# A nanobody against a Dreissena polymorpha protein

The target was the cleavage/polyadenylation specificity factor A subunit N-terminal domain-containing protein of Dreissena polymorpha.

Target sequence: MLLCFAVDRCVVSPTGDKLYIINRLQHKLLTLARDGTLVATLTFPAVESPQDVHVTPACQVLLICGMQILQIDSEGRSKLATLVTDRDGVYFPLSVCFSSTTSSIIVGMLMNNNIMVFRVK

Starting nanobody, numbered sequentially along the chain: QVQLVESGGGLVQAGGSLRLSCVVSGSISSNYVNGWYRQAPGKQRELVAAIHSSGGTYYVDSVKGRFTISKDNAKKTVYLQMNSLKPEDTADYFCNLYDLYYRRYSVWGQGTQVTVSS

Folding the sequences together gives this model.
């Protein structure tokens, strides 16, 4: 077995060439190549451990970390941008996905029955 | 398992203040949200305020500016300071914790009653 760590979330890139893995206890986003080789590790503060990851059809990596939604580069090596914060009305985000039909980021939140939708220009 | 014990409720005149305490025991991760909730007779339990383990806070509009949530990590205690109390704040108050690593709520406790007289 090539993986020796807990996997809390795993998503595959649209091209199938990358896997993005969340380890919540170690506060990491791991990026693997198709053959299972570890390409990158991105580590976060314990109190801002990654919660969810989603890859858009354009291979944009969206990551929930703390109270924010980040864009991570496709190689999993660095933060490109902070896309959504509590200033946008998102508190305690738990889940994120992207709708290509509406070009929107959809966010599910803890303690709230509402879904937040953010159109991408 | 996580246990929470609420205290500090009581009878107070409108315009008065109370401080609620929530003592947390048991094993929790370093990434969590503590919330204060309330339930008036015949109504659904509703969120009042919440604090993330990193210190970020959230308040419902009806209590903004009047209530303050805070924590003392050494005492494993979460506080709700309630100022300028109104009769509408009368309810059972409950503390709860959501562990963001395990994605689950703690068990609800017995709560603490707050009664605000006019």
């Amino acid at each position: 077995m090539l993986l020796c760590f807990a996997v809390d979330r795993c998503v595959v890139s649209p091209t199938g060439d990358k896997l993005y893995i969340i380890n919540r206890l170690q506060h990491k986003l791991l990026t693997l190549a198709r053959d299972g080789t570890l390409v990158a590790t991105l580590t976060f503060p314990a109190v801002e451990s990654p919660q969810d990851v989603h890859v858009t059809p354009a291979c944009q990596v969206l990551l929930i970390c703390g109270m924010q939604i980040l864009q991570i580069d496709s190689e999993g090596r660095s933060k490109l941008a902070t896309l959504v914060t509590d200033r946008d009305g998102v508190y305690f985000p738990l889940s994120v996905c992207f709708s290509s039909t509406t070009s929107s980021i959809i966010v599910g939140m803890l303690m709230n029955n509402n879904i937040m939708v953010f159109r991408v220009k | 398992q996580v246990q929470l014990v609420e205290s500090g409720g009581g009878l107070v005149q409108a315009g008065g203040s109370l401080r609620l305490s929530c003592v947390v025991s048991g094993s929790i991760s370093s990434n969590y949200v503590n919330g204060w909730y309330r339930q008036a007779p015949g109504k659904q339990r509703e969120l009042v305020a919440a604090i993330h383990s990193s210190g970020g806070t959230y308040y419902v509009d009806s209590v903004k500016g009047r209530f303050t949530i805070s924590k003392d990590n050494a005492k494993k205690t979460v506080y709700l300071q309630m100022n300028s109390l109104k009769p509408e704040d009368t309810a059972d108050y409950f503390c709860n914790l959501y562990d963001l690593y395990y994605r689950r709520y703690s068990v609800w406790g017995q709560g603490t009653q707050v009664t605000v007289s006019s």

All structures and binding effects described here were predicted by computation, and none was measured.

## CDR3 beside target L110

The first candidate carried Y105I, replacing a CDR3 tyrosine that rested against target L110. The mutation was predicted to be harmless but brought no gain, and the starting design remained the incumbent, the best design so far. Isoleucine made no lasting contact with the target, which suggested that the tyrosine's contact contributed little in this setting.

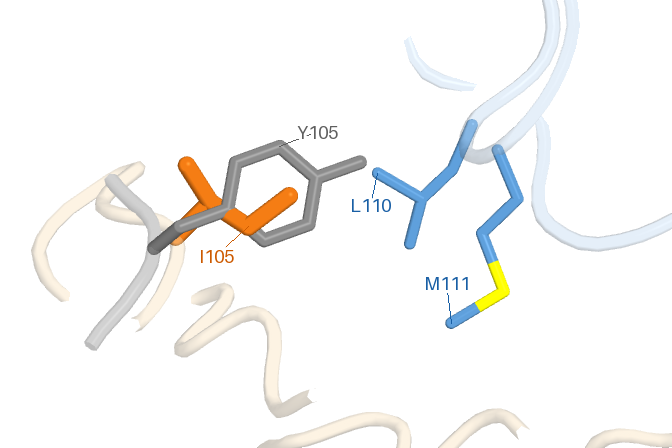
Y105I is shown near target L110 and M111, with the old side chain in gray, the new one in orange and target residues in blue. In every panel, a dashed line is a polar contact in that particular model; a bond that most other predictions lack is treated as absent in the text.

Y98I made the same exchange at another CDR3 tyrosine lying against target L110. The predicted effect was negative. The candidate could not be placed on the target with confidence, so its contacts were unknown, but a shorter, branched side chain may have covered the leucine less well than a broad ring.

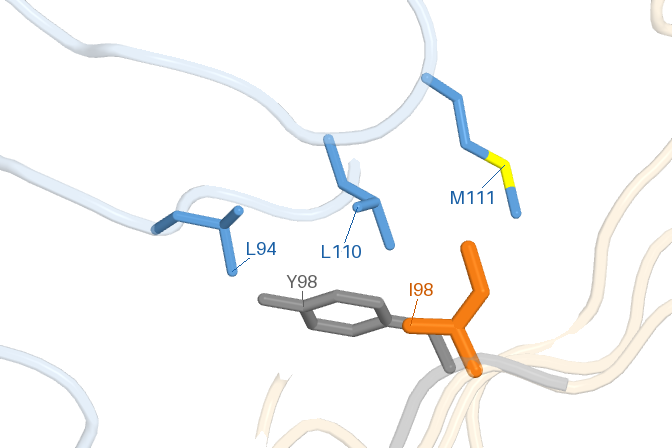
Y98I is shown with target L94, L110 and M111.

## CDR2 at target V47 and Y91

S54N/T57A altered two CDR2 residues: S54, which lay against target V47, and T57, which had no persistent contact. The pair was predicted to improve binding, and this candidate became the incumbent. N54 reached target E48 as well as V47, while A57 grazed target Y91. Elsewhere, binder L100 lost its backbone hydrogen bond to target Q51. The longer reach of asparagine was one possible explanation, but this comparison could not separate the two mutations.

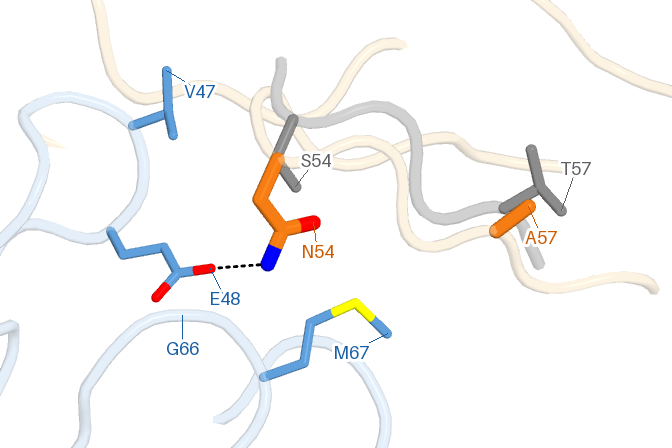
S54N/T57A is shown with target V47, E48, G66 and M67.

Nearby in CDR2, Y58L replaced a tyrosine that sat against the target's aromatic pair, Y91 and F92. This candidate was a poorer predicted binder than the incumbent. Leucine still touched both residues, so the difference probably lay in the quality of the packing: a flat ring can meet aromatic neighbors in ways that a branched aliphatic group cannot.

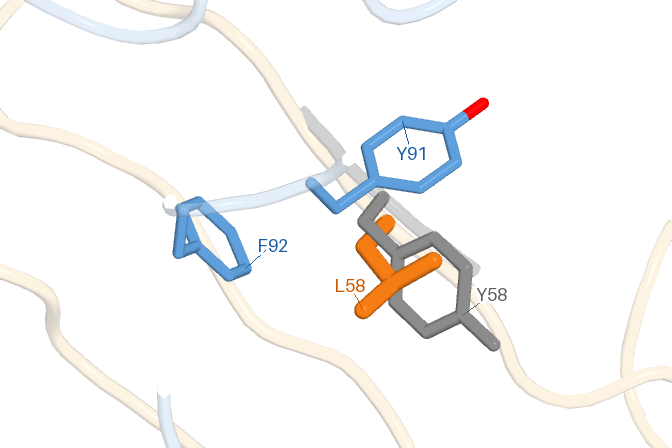
Y58L appears beside target Y91 and F92.

## CDR3 from target Q51 to L25 and L110

L100A/Y105L combined two CDR3 mutations. In the incumbent, L100 leaned on target Q51, and Y105 only brushed target L110 and M111. Together the mutations were expected to hurt binding severely. No reliable bound arrangement emerged. Trimming leucine to alanine could have removed packing at Q51, although the change at binder position 105 may have shared the blame.

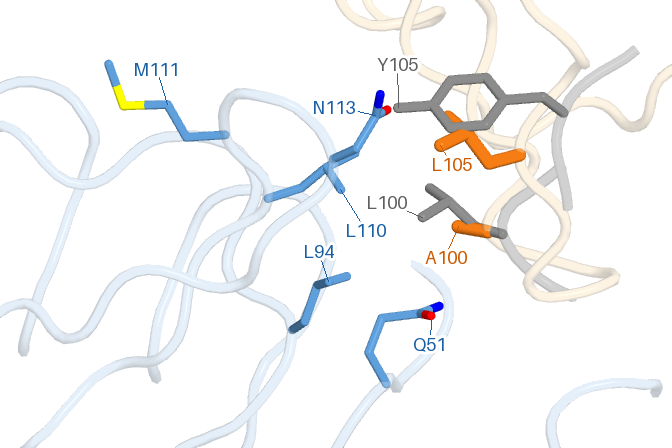
L100A/Y105L is shown with target Q51, L94, L110, M111 and N113.

L100E changed only the leucine against target Q51, to an acid of similar length. The predicted effect was strongly negative. The binding geometry was again uncertain. A carboxylate is costly to withdraw from water without a suitable partner, and both candidates altered here were consistent with a need for nonpolar bulk at binder position 100.

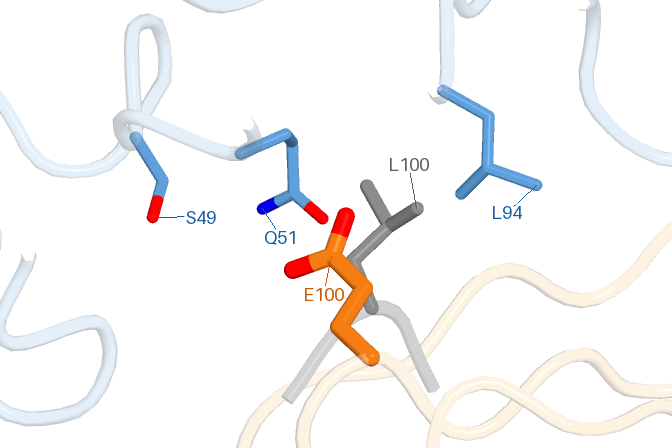
L100E appears with target S49, Q51 and L94.

Y101F removed the hydroxyl from the next CDR3 residue, which lay against R24 and L25 in a target helix. The mutation was predicted to impair binding. F101 touched target L25 and H27 and formed a backbone hydrogen bond to R24, while binder N31 gained contact with target V47. Packing against R24 was lost, perhaps because a wholly nonpolar ring settled differently on this partly polar surface.

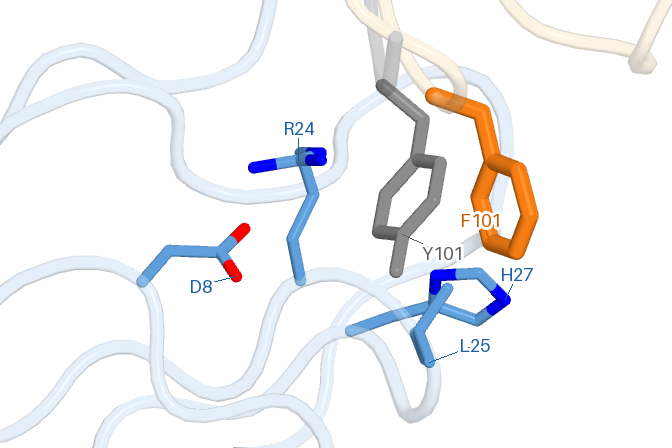
Y101F is shown among target D8, R24, L25 and H27.

Y105V put a small branched residue in place of the tyrosine that skimmed target L110 and M111. It was expected to hurt, and the tyrosine stayed. Valine kept no stable contact with the target. Neither had isoleucine, which was tolerated in the starting design, so contacts did not explain the difference; the smaller side chain or the changed background may have mattered.

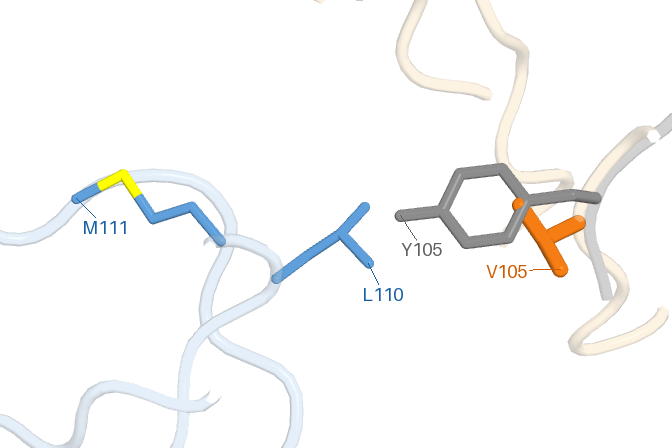
Y105V appears near target L110 and M111.

## CDR2 at target E48 and F92

N54K introduced a positive charge where the CDR2 asparagine met target V47 and E48. The result was a much poorer predicted binder. Yet lysine kept the V47 contact and formed a salt bridge with E48. Binder N31 also gained contact with V47, and binder L100 and Y101 gained hydrogen bonds to target Q51 and the L25 backbone, respectively. These contacts did not account for the loss. Possibly the salt bridge failed to repay the cost of desolvating and ordering a long, charged side chain.

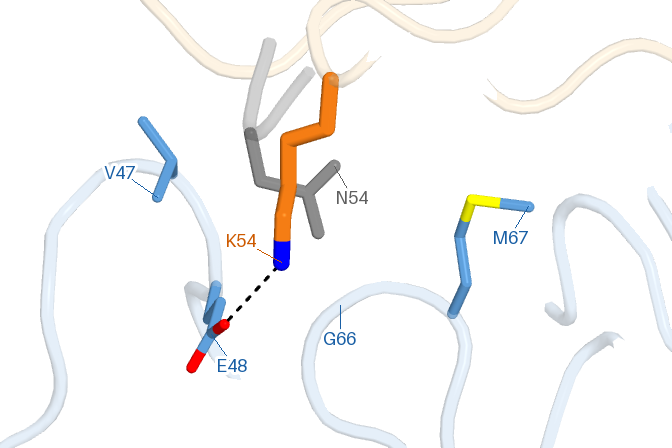
N54K is shown with target V47, E48, G66 and M67.

Y58W enlarged the binder ring that faced target Y91 and F92. Predicted binding was essentially unchanged, and the incumbent was retained. Tryptophan engaged the same pair. Set beside the leucine result, this suggested that an aromatic face mattered more here than the tyrosine hydroxyl or the exact ring size.

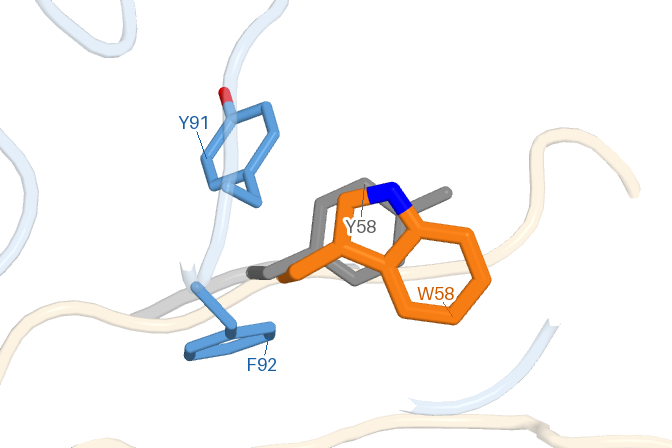
Y58W appears beside target Y91 and F92.

## CDR3 tyrosines at target L110 and R24

Y98E exchanged the CDR3 ring on target L110 for a carboxylate. The mutation was predicted to be very harmful. It left no dependable model of the complex, but a charged group would be an unlikely partner for a leucine side chain. With isoleucine also disfavored, binder position 98 seemed to need both nonpolar surface and the size or shape of a ring.

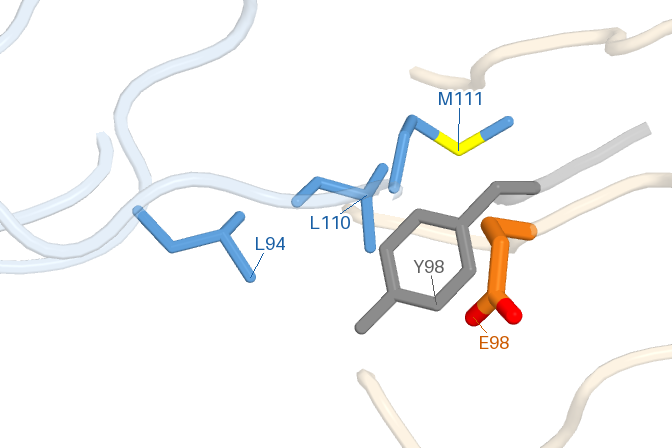
Y98E is shown with target L94, L110 and M111.

Y101W placed a larger ring where the binder's tyrosine rested on target R24 and L25. It was predicted to impair binding greatly. The nanobody's position on the target became uncertain, so no new contacts could be assigned. The indole may simply have been too bulky for the space beside the helix.

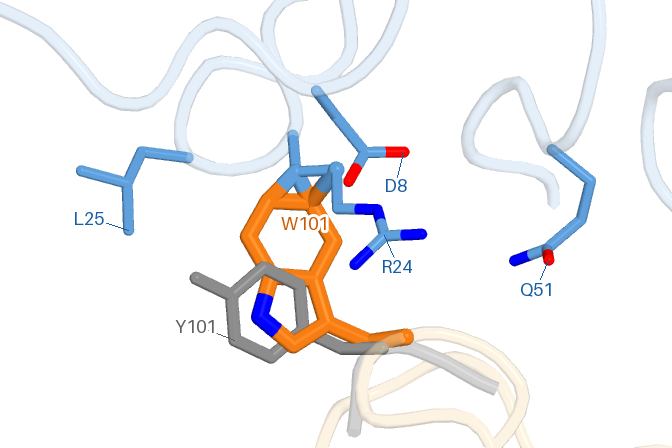
Y101W appears among target D8, R24, L25 and Q51.

## The target's aromatic pair, Y91 and F92

Y58R substituted a cation for the CDR2 tyrosine on target Y91 and F92. The predicted effect was negative. Arginine kept both neighbors and added a salt bridge to target D86. Binder N31 and Y98 gained contacts with target V47 and L94, respectively, and the backbone of binder L100 regained its hydrogen bond to target Q51. The added interactions did not explain the outcome, and apparently could not make up for the missing aromatic ring.

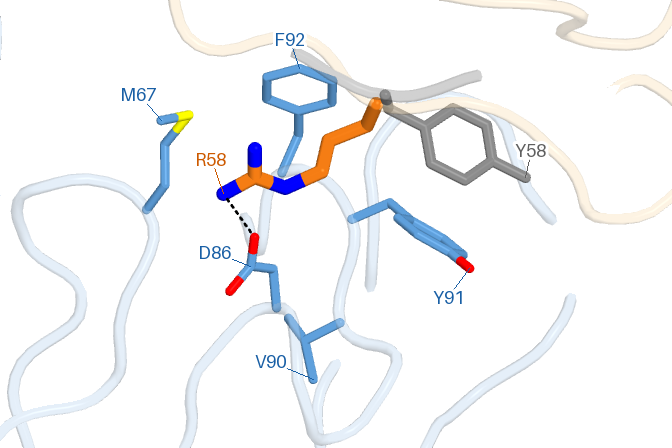
Y58R is shown with target M67, D86, V90, Y91 and F92.

Y58I set isoleucine in place of the same tyrosine against target Y91 and F92. It too gave a poorer predicted binder. Both contacts persisted, but binder H52 no longer touched target M67. Leucine and isoleucine thus pointed to the same inference, that hydrophobicity alone was not enough at this position.

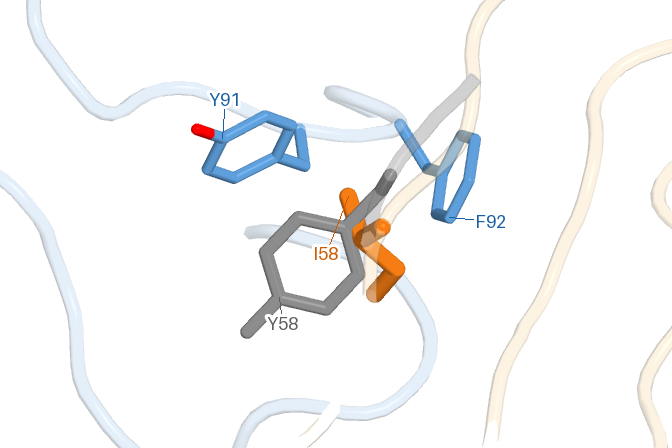
Y58I appears beside target Y91 and F92.

## CDR1 and the target loop from A46 to S49

N31S shortened a CDR1 residue that had been hydrogen-bonded to the backbone of target S49. The mutation was expected to help, and it joined S54N/T57A in a new incumbent. Serine bonded to the backbone of target V47 instead. Since this was an exchange of partners, the benefit may have come from a smaller residue fitting more comfortably against the loop.

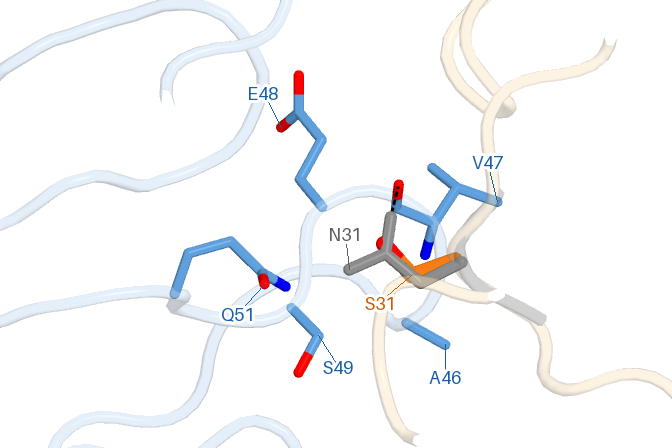
N31S is shown with target A46, V47, E48, S49 and Q51.

S31Y then replaced that serine, and its bond to the target V47 backbone, with an aromatic side chain. The predicted effect was large and negative. Tyrosine made only glancing contact with target A46 and V47. Binder S30, A50 and H52 lost their respective contacts with target A46, M111 and G66, while binder Y37, N54 and R103 gained contacts with target M111, V47 and R24. Such scattered changes suggested that the ring had shifted the whole nanobody for lack of room.

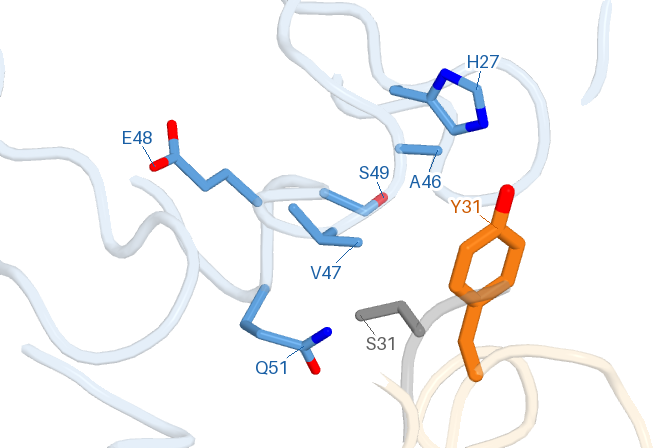
S31Y appears with target H27, A46, V47, E48, S49 and Q51.

## The target helix at R24 and L25

Y101T exchanged the CDR3 tyrosine on target R24 and L25 for a small residue bearing a hydroxyl. This candidate was a better predicted binder and took over as the incumbent. Threonine preserved both contacts, and binder R103 now also lay against R24. A ring was evidently dispensable. Given the phenylalanine and tryptophan results, the site seemed to favor modest bulk with some polarity, although no hydrogen bond from threonine was seen.

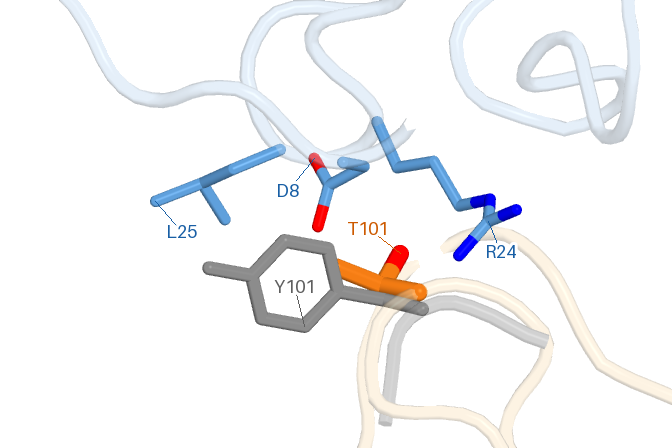
Y101T is shown beside target D8, R24 and L25.

## CDR2 and CDR1 around target E48

N54S restored the original CDR2 serine in place of an asparagine that by now both touched target E48 and hydrogen-bonded to it. The predicted effect was neutral, so N54 stayed. Serine remained against E48 without the hydrogen bond, which therefore seemed to add little. This cast doubt on asparagine as the source of the earlier S54N/T57A gain, but the background had changed too much to assign that gain to T57A.

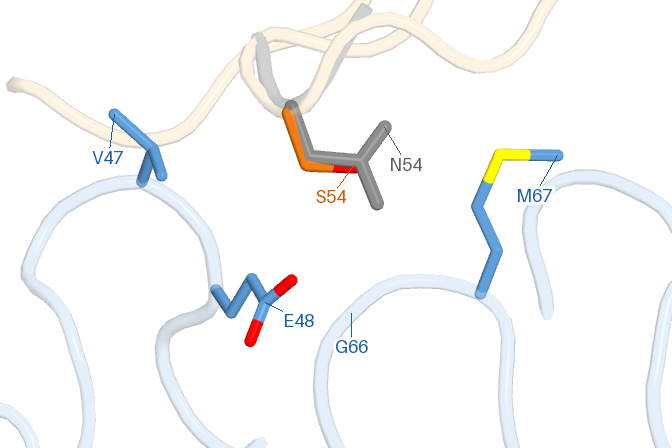
N54S appears with target V47, E48, G66 and M67.

S31G removed a CDR1 side chain that, in the incumbent, sat against target V47 and hydrogen-bonded to the backbones of V47 and S49. The mutation was expected neither to help nor to hurt, and serine was kept. Glycine lightly touched target A46, V47 and S49. Binder L100 gained contact with S49, and binder R103 lost its hydrogen bond to the target Q51 backbone. Across the residues tried at position 31, small size explained the predictions better than hydrogen bonding did.

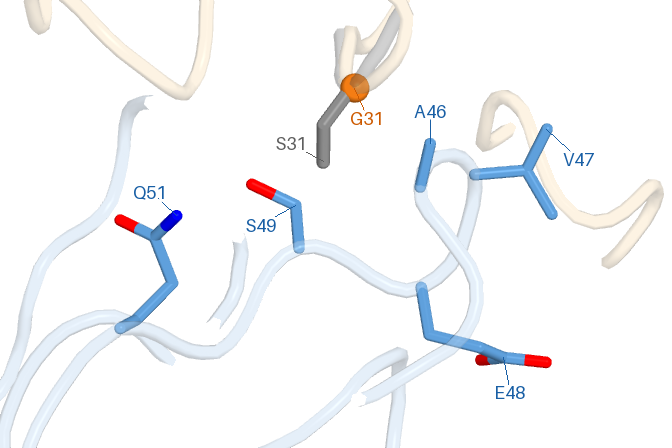
S31G is shown with target A46, V47, E48, S49 and Q51.

## The interface as a whole

The best design carried N31S/S54N/T57A/Y101T. It was a far better predicted binder than the starting nanobody, and its interface was modelled with confidence.

Final sequence: QVQLVESGGGLVQAGGSLRLSCVVSGSISSSYVNGWYRQAPGKQRELVAAIHSNGGAYYVDSVKGRFTISKDNAKKTVYLQMNSLKPEDTADYFCNLYDLTYRRYSVWGQGTQVTVSS

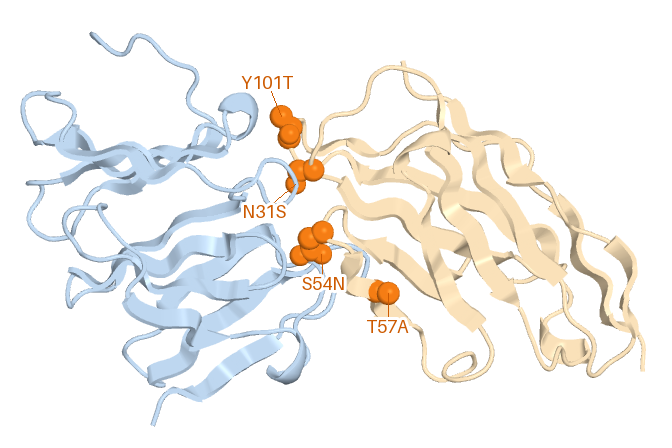
The final complex is shown with the target in pale blue, the binder in pale orange and the side chains that differ from the start as orange spheres.

The predictions favored binder rings on two nonpolar patches of the target. Position 58 accepted tyrosine or tryptophan against target Y91 and F92, but fared worse with leucine, isoleucine or arginine. Position 98 did best as tyrosine, against target L94 and L110. Binder L100 was also worth keeping at target Q51. Binder Y105 was less clear-cut, since isoleucine was tolerated in one background and valine disfavored in another.

Elsewhere the predictions favored compact binder residues: serine or glycine at position 31 beside the target's V47 loop, threonine at 101 against target R24 and L25, and asparagine or serine at 54 beside target E48. Binder A57 was carried forward without being tested alone. Binder V33, A50 and H52 also met target F92 in the model, and binder R103 hydrogen-bonded to target Q51 and the L94 backbone despite lying near the like-charged R24. These positions were never varied, so their preferences remained unknown.

The changes to avoid, according to the predictions, were a bulky ring at binder position 31, phenylalanine or tryptophan at 101, glutamate at 98 or 100, and positive charge at 54 or 58, even where it formed a salt bridge. On this target, a side chain of suitable size and character appeared to count for more than additional contacts.